Researcher: The target is the phenazine biosynthesis protein PhzF from Thermococcus, possibly just one domain of it. The site is mostly loops, with some helix and strand, and the binder is an antibody Fv.

Target: MTTGTPEGIVGIPTFEELMNLEPDMAKLTKFSKENGVIGIYVYTLDSRFDAAGRFFAPAVGVPEDPVTGTASGILAGYLRLTEKLVKGSYVFEQGHALRREGRVYVEFEGERPWVGGEARISLEGRLRV

Starting binder: VH: QVQLLESGAVLARPGTSVKISCKASGFSLTYFETHWVKQRPGQGLEWIGGNDLYYGETMYDPKFQGRVTITADTSTSTVFMELSSLRSEDTAVYYCARLKNDYLDYWGQGTLVTVSS VL: DIQMTQSPSSLSASVGDRVTITCKASQDVGNDLSWYQQKPEKAPKSLIYYASILADGVPSRFSGSGSGTDYTLTISSLQPEDFATYYCLQNKNYPWTFGGGTKVEIK

Modeller: All structures and binding effects here are computed, not measured. H: and L: mark the binder's heavy and light chains, and target residues have no prefix. Numbering is sequential along each chain.

Researcher: H:Lys100 in CDR-H3 hydrogen-bonds to the backbone of Ser47 and Phe49. Is H:Lys100 to Asp likely to make the binder stickier?

Modeller: No, likely far less sticky. No reliable pose emerges. Lysine can donate hydrogen bonds to backbone carbonyls, which a short, negative aspartate would probably repel.

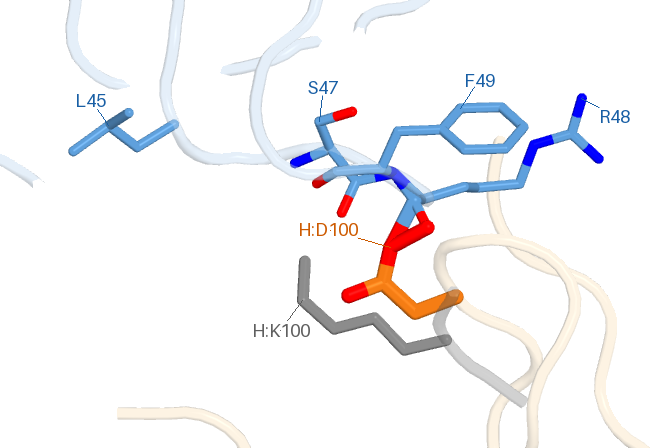
H:Lys100 to Asp, old side chain gray and new orange, with target Leu45, Ser47, Arg48 and Phe49 in blue. These views use one predicted model apiece and draw its polar contacts as dashes; the description keeps to bonds found in a majority of the models.

Researcher: H:Glu33 in CDR-H1 forms a salt bridge with Arg48. Would H:Glu33 to Asp give a stronger or weaker binder?

Modeller: Weaker, by prediction, with an uncertain pose. The charge is retained, so the shorter side chain may place it badly.

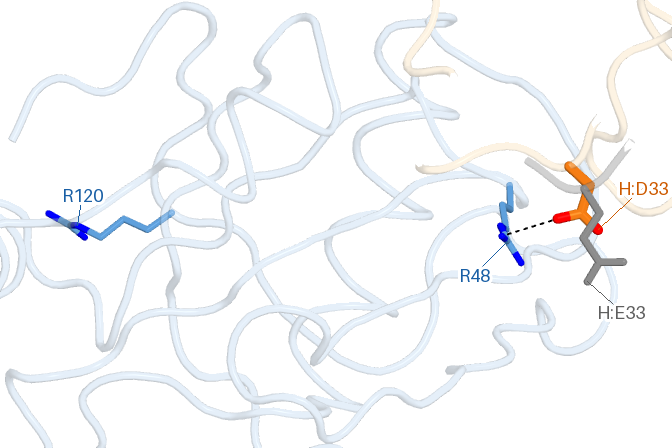
H:Glu33 to Asp, with target Arg48 and Arg120.

Researcher: H:Phe32 in CDR-H1 rests against Ser47 and Arg48. In CDR-H2, H:Asp52 salt-bridges Arg48, and H:Tyr54 contacts Phe15 and His96. Taken together, are H:Phe32 to Ser, H:Asp52 to Ser and H:Tyr54 to Arg beneficial, detrimental or neutral?

Modeller: Predicted to be highly detrimental. The binder cannot be placed confidently. Losing aromatic packing and making Arg48's surroundings more positive could both hurt, but no mutation can be singled out.

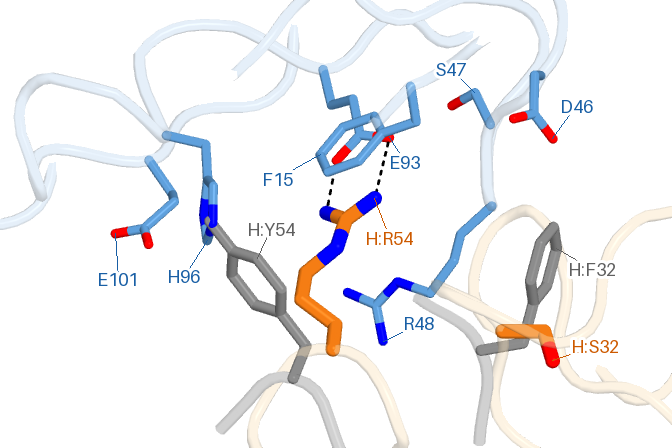
H:Tyr54 to Arg and H:Phe32 to Ser, with target Phe15, Ser47, Arg48 and His96.

Researcher: H:Tyr31 in CDR-H1 lies against Phe15 and Glu16, its backbone bonding to Arg48. L:Ile53 in CDR-L2 grazes Ser89. Does H:Tyr31 to Met with L:Ile53 to Thr damage the interface?

Modeller: No, the pair likely benefits binding, and becomes the baseline. Methionine keeps the Phe15 contact and the backbone bond but leaves Glu16, threonine still grazes Ser89, and H:Tyr54 loses His96. These contacts don't explain the gain.

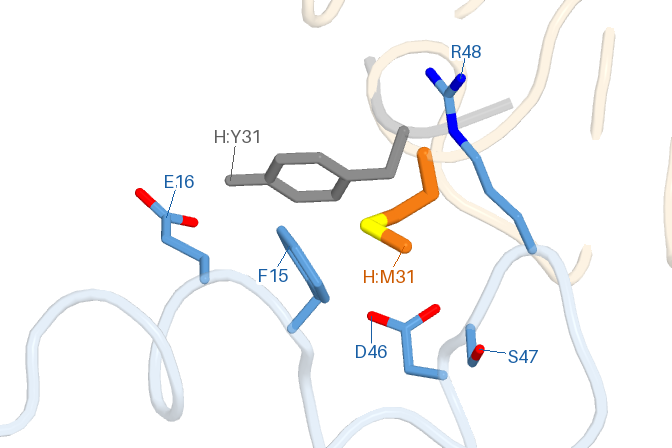
H:Tyr31 to Met, with target Phe15, Glu16 and Arg48.

Researcher: H:Ser28 in CDR-H1 bonds to Asp46 in the starting design, but has no stable contact in this baseline. Is H:Ser28 to Thr likely to make the binder stickier?

Modeller: No, likely less sticky. Threonine bonds to Asp46 through backbone and side chain, H:Tyr54 regains His96, and H:Lys100 meets Arg48. However, H:Tyr55 loses its hydrogen bond to Glu101, which may offset those additions.

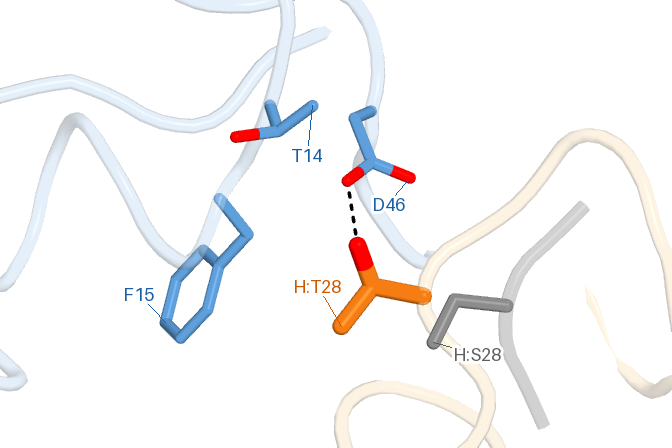
H:Ser28 to Thr, with target Thr14, Phe15 and Asp46.

Researcher: L:Tyr50 in CDR-L2 leans on Val91. Would L:Tyr50 to Gly make a stronger or weaker binder?

Modeller: Neither; predicted binding is comparable, and the baseline stays. Glycine makes no lasting contact, and H:Asn101 loses its hydrogen bond to Asp50, suggesting that this bond and the Val91 packing contribute little.

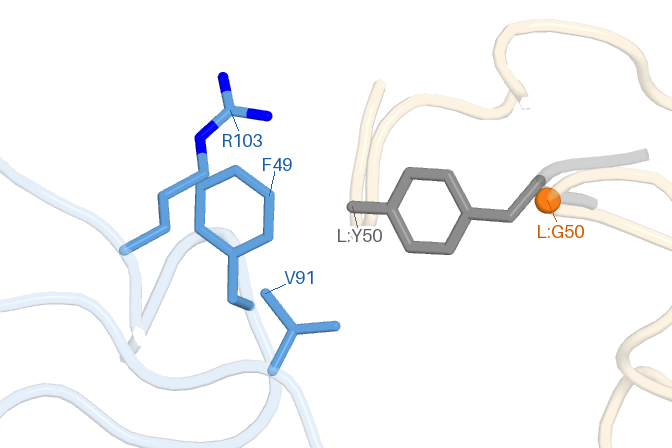
L:Tyr50 to Gly, with target Phe49, Val91 and Arg103.

Researcher: H:Asp102 in CDR-H3 salt-bridges Arg103, and L:Tyr50 still contacts Val91. Choose a label for H:Asp102 to Phe with L:Tyr50 to Phe: beneficial, detrimental or neutral.

Modeller: Strongly detrimental in the prediction, with no dependable pose. Since L:Tyr50 tolerates glycine, suspicion falls on the bulky ring replacing the charge of H:Asp102, though that mutation isn't isolated.

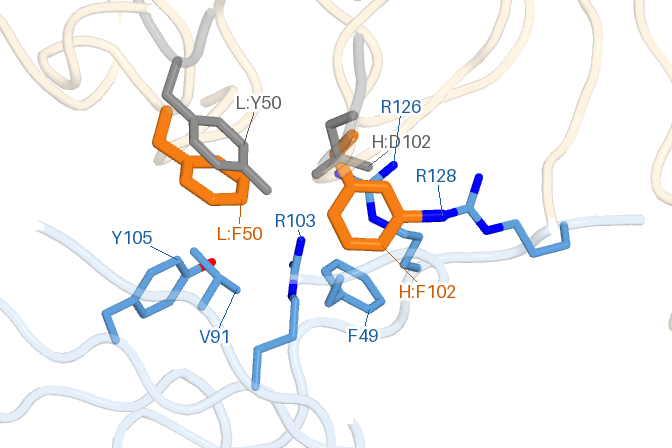
H:Asp102 to Phe and L:Tyr50 to Phe, with target Phe49, Val91 and Arg103.

Researcher: Consider H:Ser28 to Thr and H:Leu29 to Phe in CDR-H1, with H:Tyr103 to Ser in CDR-H3. None of the old residues consistently touches the target. Can you tell me whether this harms the interface?

Modeller: It likely helps binding, and is carried forward. The pose shifts, and H:Thr28 packs against Phe15 while bonding to Asp46 and the Glu16 backbone. H:Met31 gains Arg48 and His96, and H:Tyr54 trades Phe15 for His96. The H:Tyr55 bond to Glu101 and the H:Asp102 salt bridge disappear.

H:Phe29 and H:Ser103 make no firm target contact. Because threonine alone fares worse, one or both probably act indirectly, perhaps by reshaping the loops.

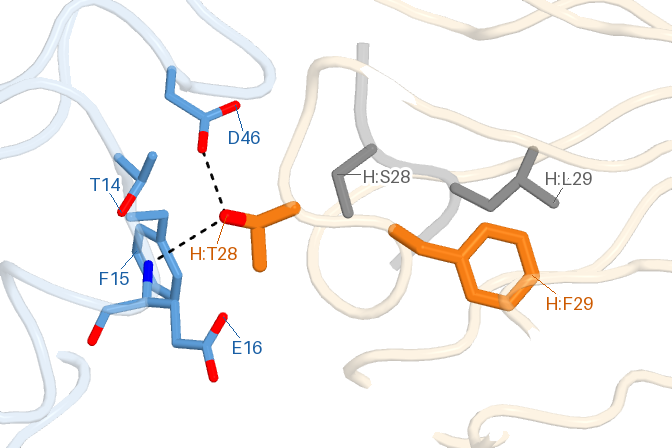
H:Ser28 to Thr and H:Leu29 to Phe, with target Phe15, Glu16 and Asp46.

Researcher: H:Met31 now touches Phe15, Arg48 and His96, with its backbone bonded to Arg48. Is H:Met31 to Tyr likely to make the binder stickier?

Modeller: Yes, likely stickier, and this becomes the baseline. Tyrosine keeps those contacts, packs against Glu93, and hydrogen-bonds to Glu93 and His96. H:Thr28 adds a bond to the Phe15 backbone, H:Tyr55 regains Glu101, and H:Tyr54 leaves His96 and Glu101 for Phe15. The shifted pose seems to let the hydroxyl of H:Tyr31 reach polar partners it misses in the starting design.

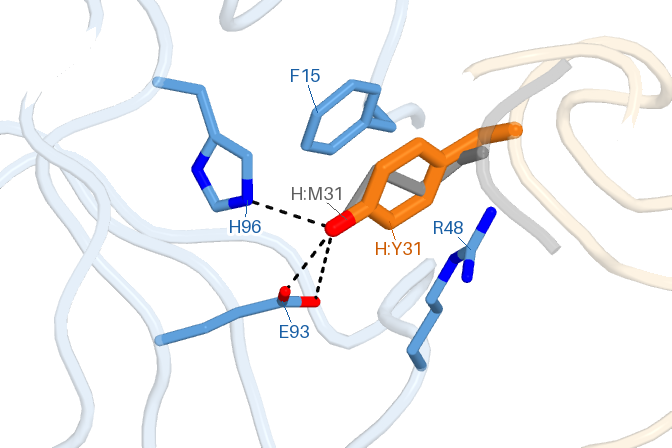
H:Met31 to Tyr, with target Phe15, Arg48, Glu93 and His96.

Researcher: H:Phe32 now sits against Asp46 and Ser47. Would you call the binder stronger or weaker after H:Phe32 to Tyr?

Modeller: Weaker, as modelled. Yet tyrosine adds Arg48 packing and bonds to Asp46 and the Ser47 backbone, while H:Asn101 regains Asp50. Stripping water from the hydroxyl may cost more than these bonds repay.

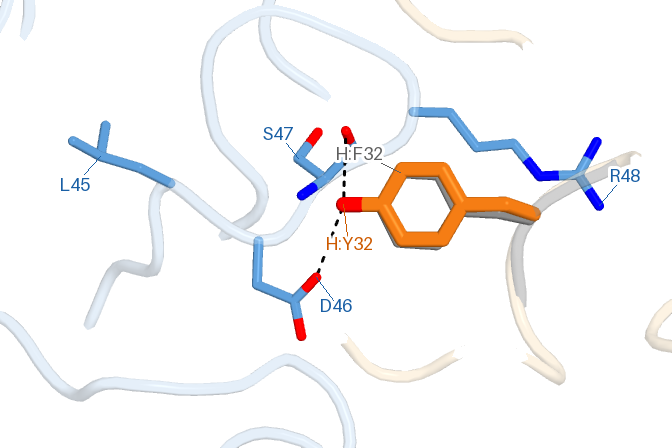
H:Phe32 to Tyr, the old binder overlaid on the new pose, with target Asp46, Ser47 and Arg48.

Researcher: H:Asp102 now just brushes Phe49. Is H:Asp102 to Glu beneficial, detrimental or neutral?

Modeller: Neutral, by prediction, so aspartate stays. Glutamate only skims Phe49 and Arg103, its extra length apparently insufficient to restore the salt bridge.

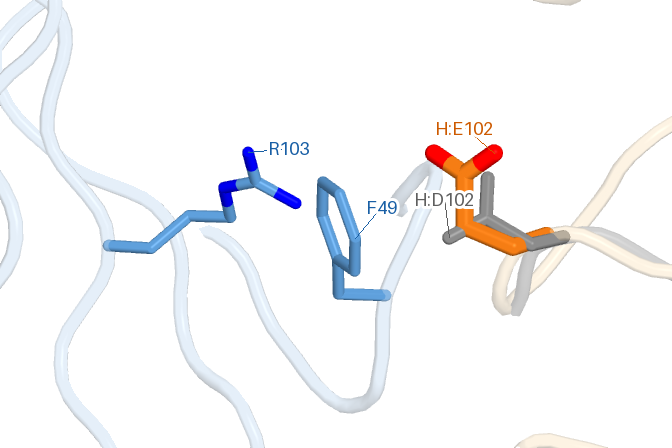
H:Asp102 to Glu, with target Phe49 and Arg103.

Researcher: H:Asn101 in CDR-H3 contacts Phe49 and bonds backbone to backbone with Arg48. L:Asp56 in CDR-L2 has no regular target partner. Does H:Asn101 to Ile with L:Asp56 to Val damage the interface?

Modeller: Yes, binding likely suffers. Isoleucine keeps those contacts and also lies against Asp50, valine grazes Leu85, and H:Tyr54 loses Phe15. A hydrophobic group beside charged Asp50 may be unfavorable, but either mutation could be responsible.

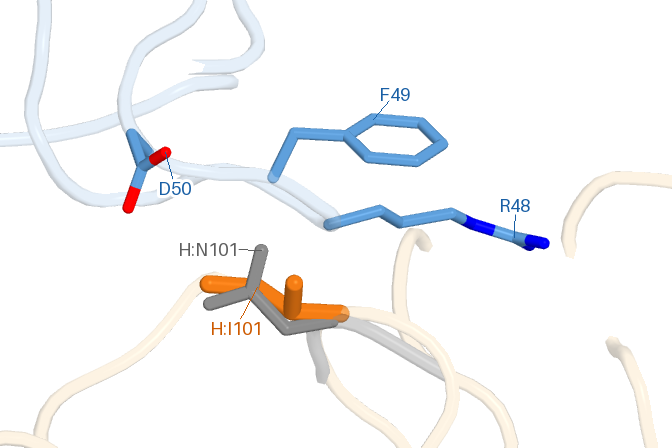
H:Asn101 to Ile, with target Arg48, Phe49 and Asp50.

Researcher: H:Glu33 still salt-bridges Arg48. Is H:Glu33 to Gln likely to make the binder stickier?

Modeller: No, likely unchanged, and the baseline stands. Glutamine hardly reaches Arg48, and H:Tyr54 loses Phe15. Given aspartate's result, length may matter more than charge here, although the baselines differ.

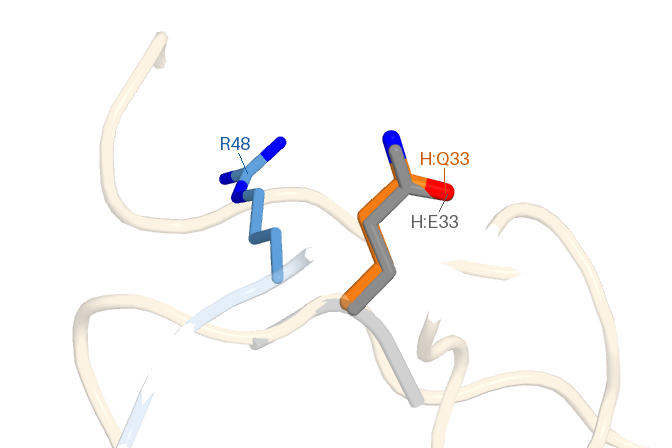
H:Glu33 to Gln, with target Arg48.

Researcher: H:Tyr54 rests on Phe15. Would H:Tyr54 to Trp give a stronger or weaker binder?

Modeller: Neither; expected binding is similar, so tyrosine remains. Tryptophan also rests on Phe15, and its larger ring system seems to add nothing useful.

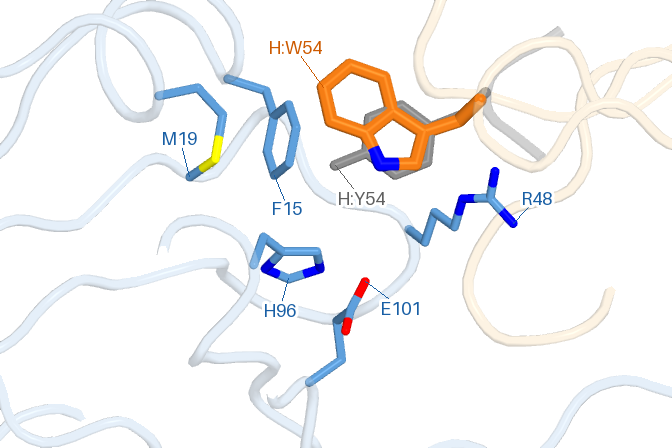
H:Tyr54 to Trp, with target Phe15, Met19 and His96.

Researcher: In CDR-H1, H:Phe27 lightly touches Asp46. H:Thr28 bonds to Asp46 and packs against Phe15 and Glu16, bonding to their backbone. Which label fits H:Phe27 to Asn with H:Thr28 to His: beneficial, detrimental or neutral?

Modeller: Detrimental, by a large predicted margin. Asparagine has no settled contact. Histidine touches Thr14 and bonds to Asp46, but leaves Phe15 and Glu16. H:Phe32 loses Asp46 and H:Lys100 loses the Leu45 backbone, while new contacts include a salt bridge from H:Glu57 to Arg128. Histidine may be too large for threonine's niche, and removing H:Phe27 may loosen the loop.

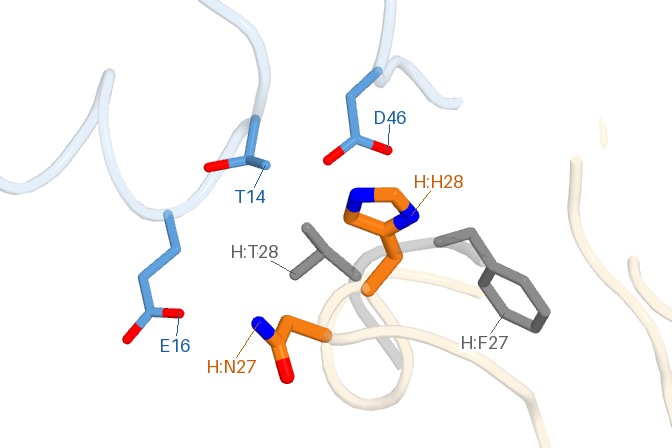
H:Thr28 to His and H:Phe27 to Asn, the old binder overlaid on the new pose, with target Thr14, Glu16 and Asp46.

Researcher: H:Asp52 salt-bridges Arg48, H:Tyr54 contacts Phe15, and L:Asp56 lacks a stable contact. Would H:Asp52 to Tyr, H:Tyr54 to Phe and L:Asp56 to Val together harm the interface?

Modeller: Yes, binding likely suffers greatly. H:Tyr52 packs against Arg48 and hydrogen-bonds to it, but H:Tyr31 loses its backbone bond to that arginine and H:Tyr55 its packing there. H:Phe54 merely brushes Phe15 and Glu101, as L:Val56 does Leu85. Replacing charge with bulk plausibly disrupts the network around Arg48, though the other mutations may contribute.

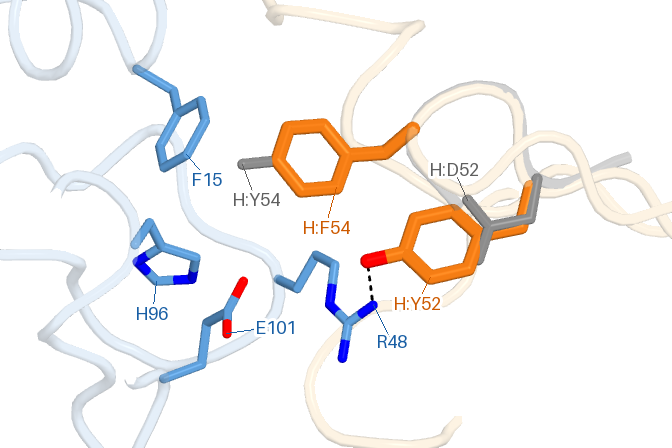
H:Tyr54 to Phe and H:Asp52 to Tyr, with target Phe15, Arg48 and Glu101.

Researcher: Which design is best overall?

Modeller: The one carrying H:Ser28 to Thr, H:Leu29 to Phe, H:Tyr103 to Ser and L:Ile53 to Thr, with H:Tyr31 restored. It is predicted to bind far better than the start, with a confidently modelled interface.

Final binder: VH: QVQLLESGAVLARPGTSVKISCKASGFTFTYFETHWVKQRPGQGLEWIGGNDLYYGETMYDPKFQGRVTITADTSTSTVFMELSSLRSEDTAVYYCARLKNDSLDYWGQGTLVTVSS VL: DIQMTQSPSSLSASVGDRVTITCKASQDVGNDLSWYQQKPEKAPKSLIYYASTLADGVPSRFSGSGSGTDYTLTISSLQPEDFATYYCLQNKNYPWTFGGGTKVEIK

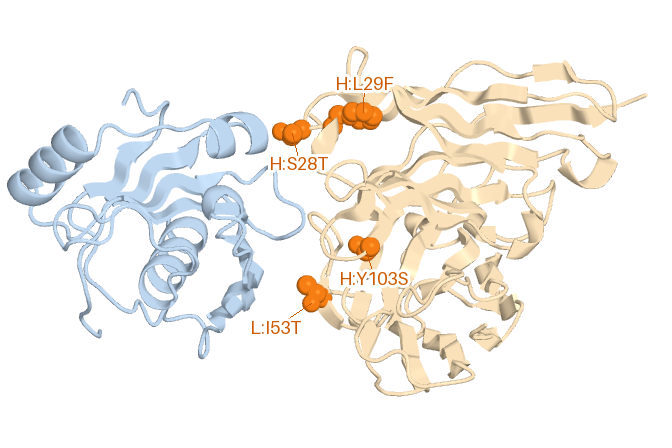
The whole final complex, target pale blue and binder pale orange, with side chains that differ from the start as orange spheres.

Researcher: What does this target want from a binder?

Modeller: The predictions favor a heavy chain that grips the loop from Leu45 to Phe49. H:Lys100 donates hydrogen bonds to its backbone, H:Phe32 supplies a nonpolar ring, and acidic H:Asp52 pairs with Arg48, which H:Tyr55 and the H:Asn101 backbone also hold. Alongside, small, polar H:Thr28 links Phe15, Glu16 and Asp46, favored in the company of H:Phe29 and H:Ser103. In that pose, H:Tyr31 offers a ring for packing and a hydroxyl for Glu93 and His96.

There is predicted room for glutamine at H:33, tryptophan at H:54, glutamate at H:102 and glycine at L:50. Avoid aspartate at H:100 or H:33 and tyrosine at H:32. Be wary of bulky residues at H:28, H:52 and H:102, or a hydrophobic one at H:101, though that evidence comes from combined mutations. Extra contacts alone do not ensure better predicted binding.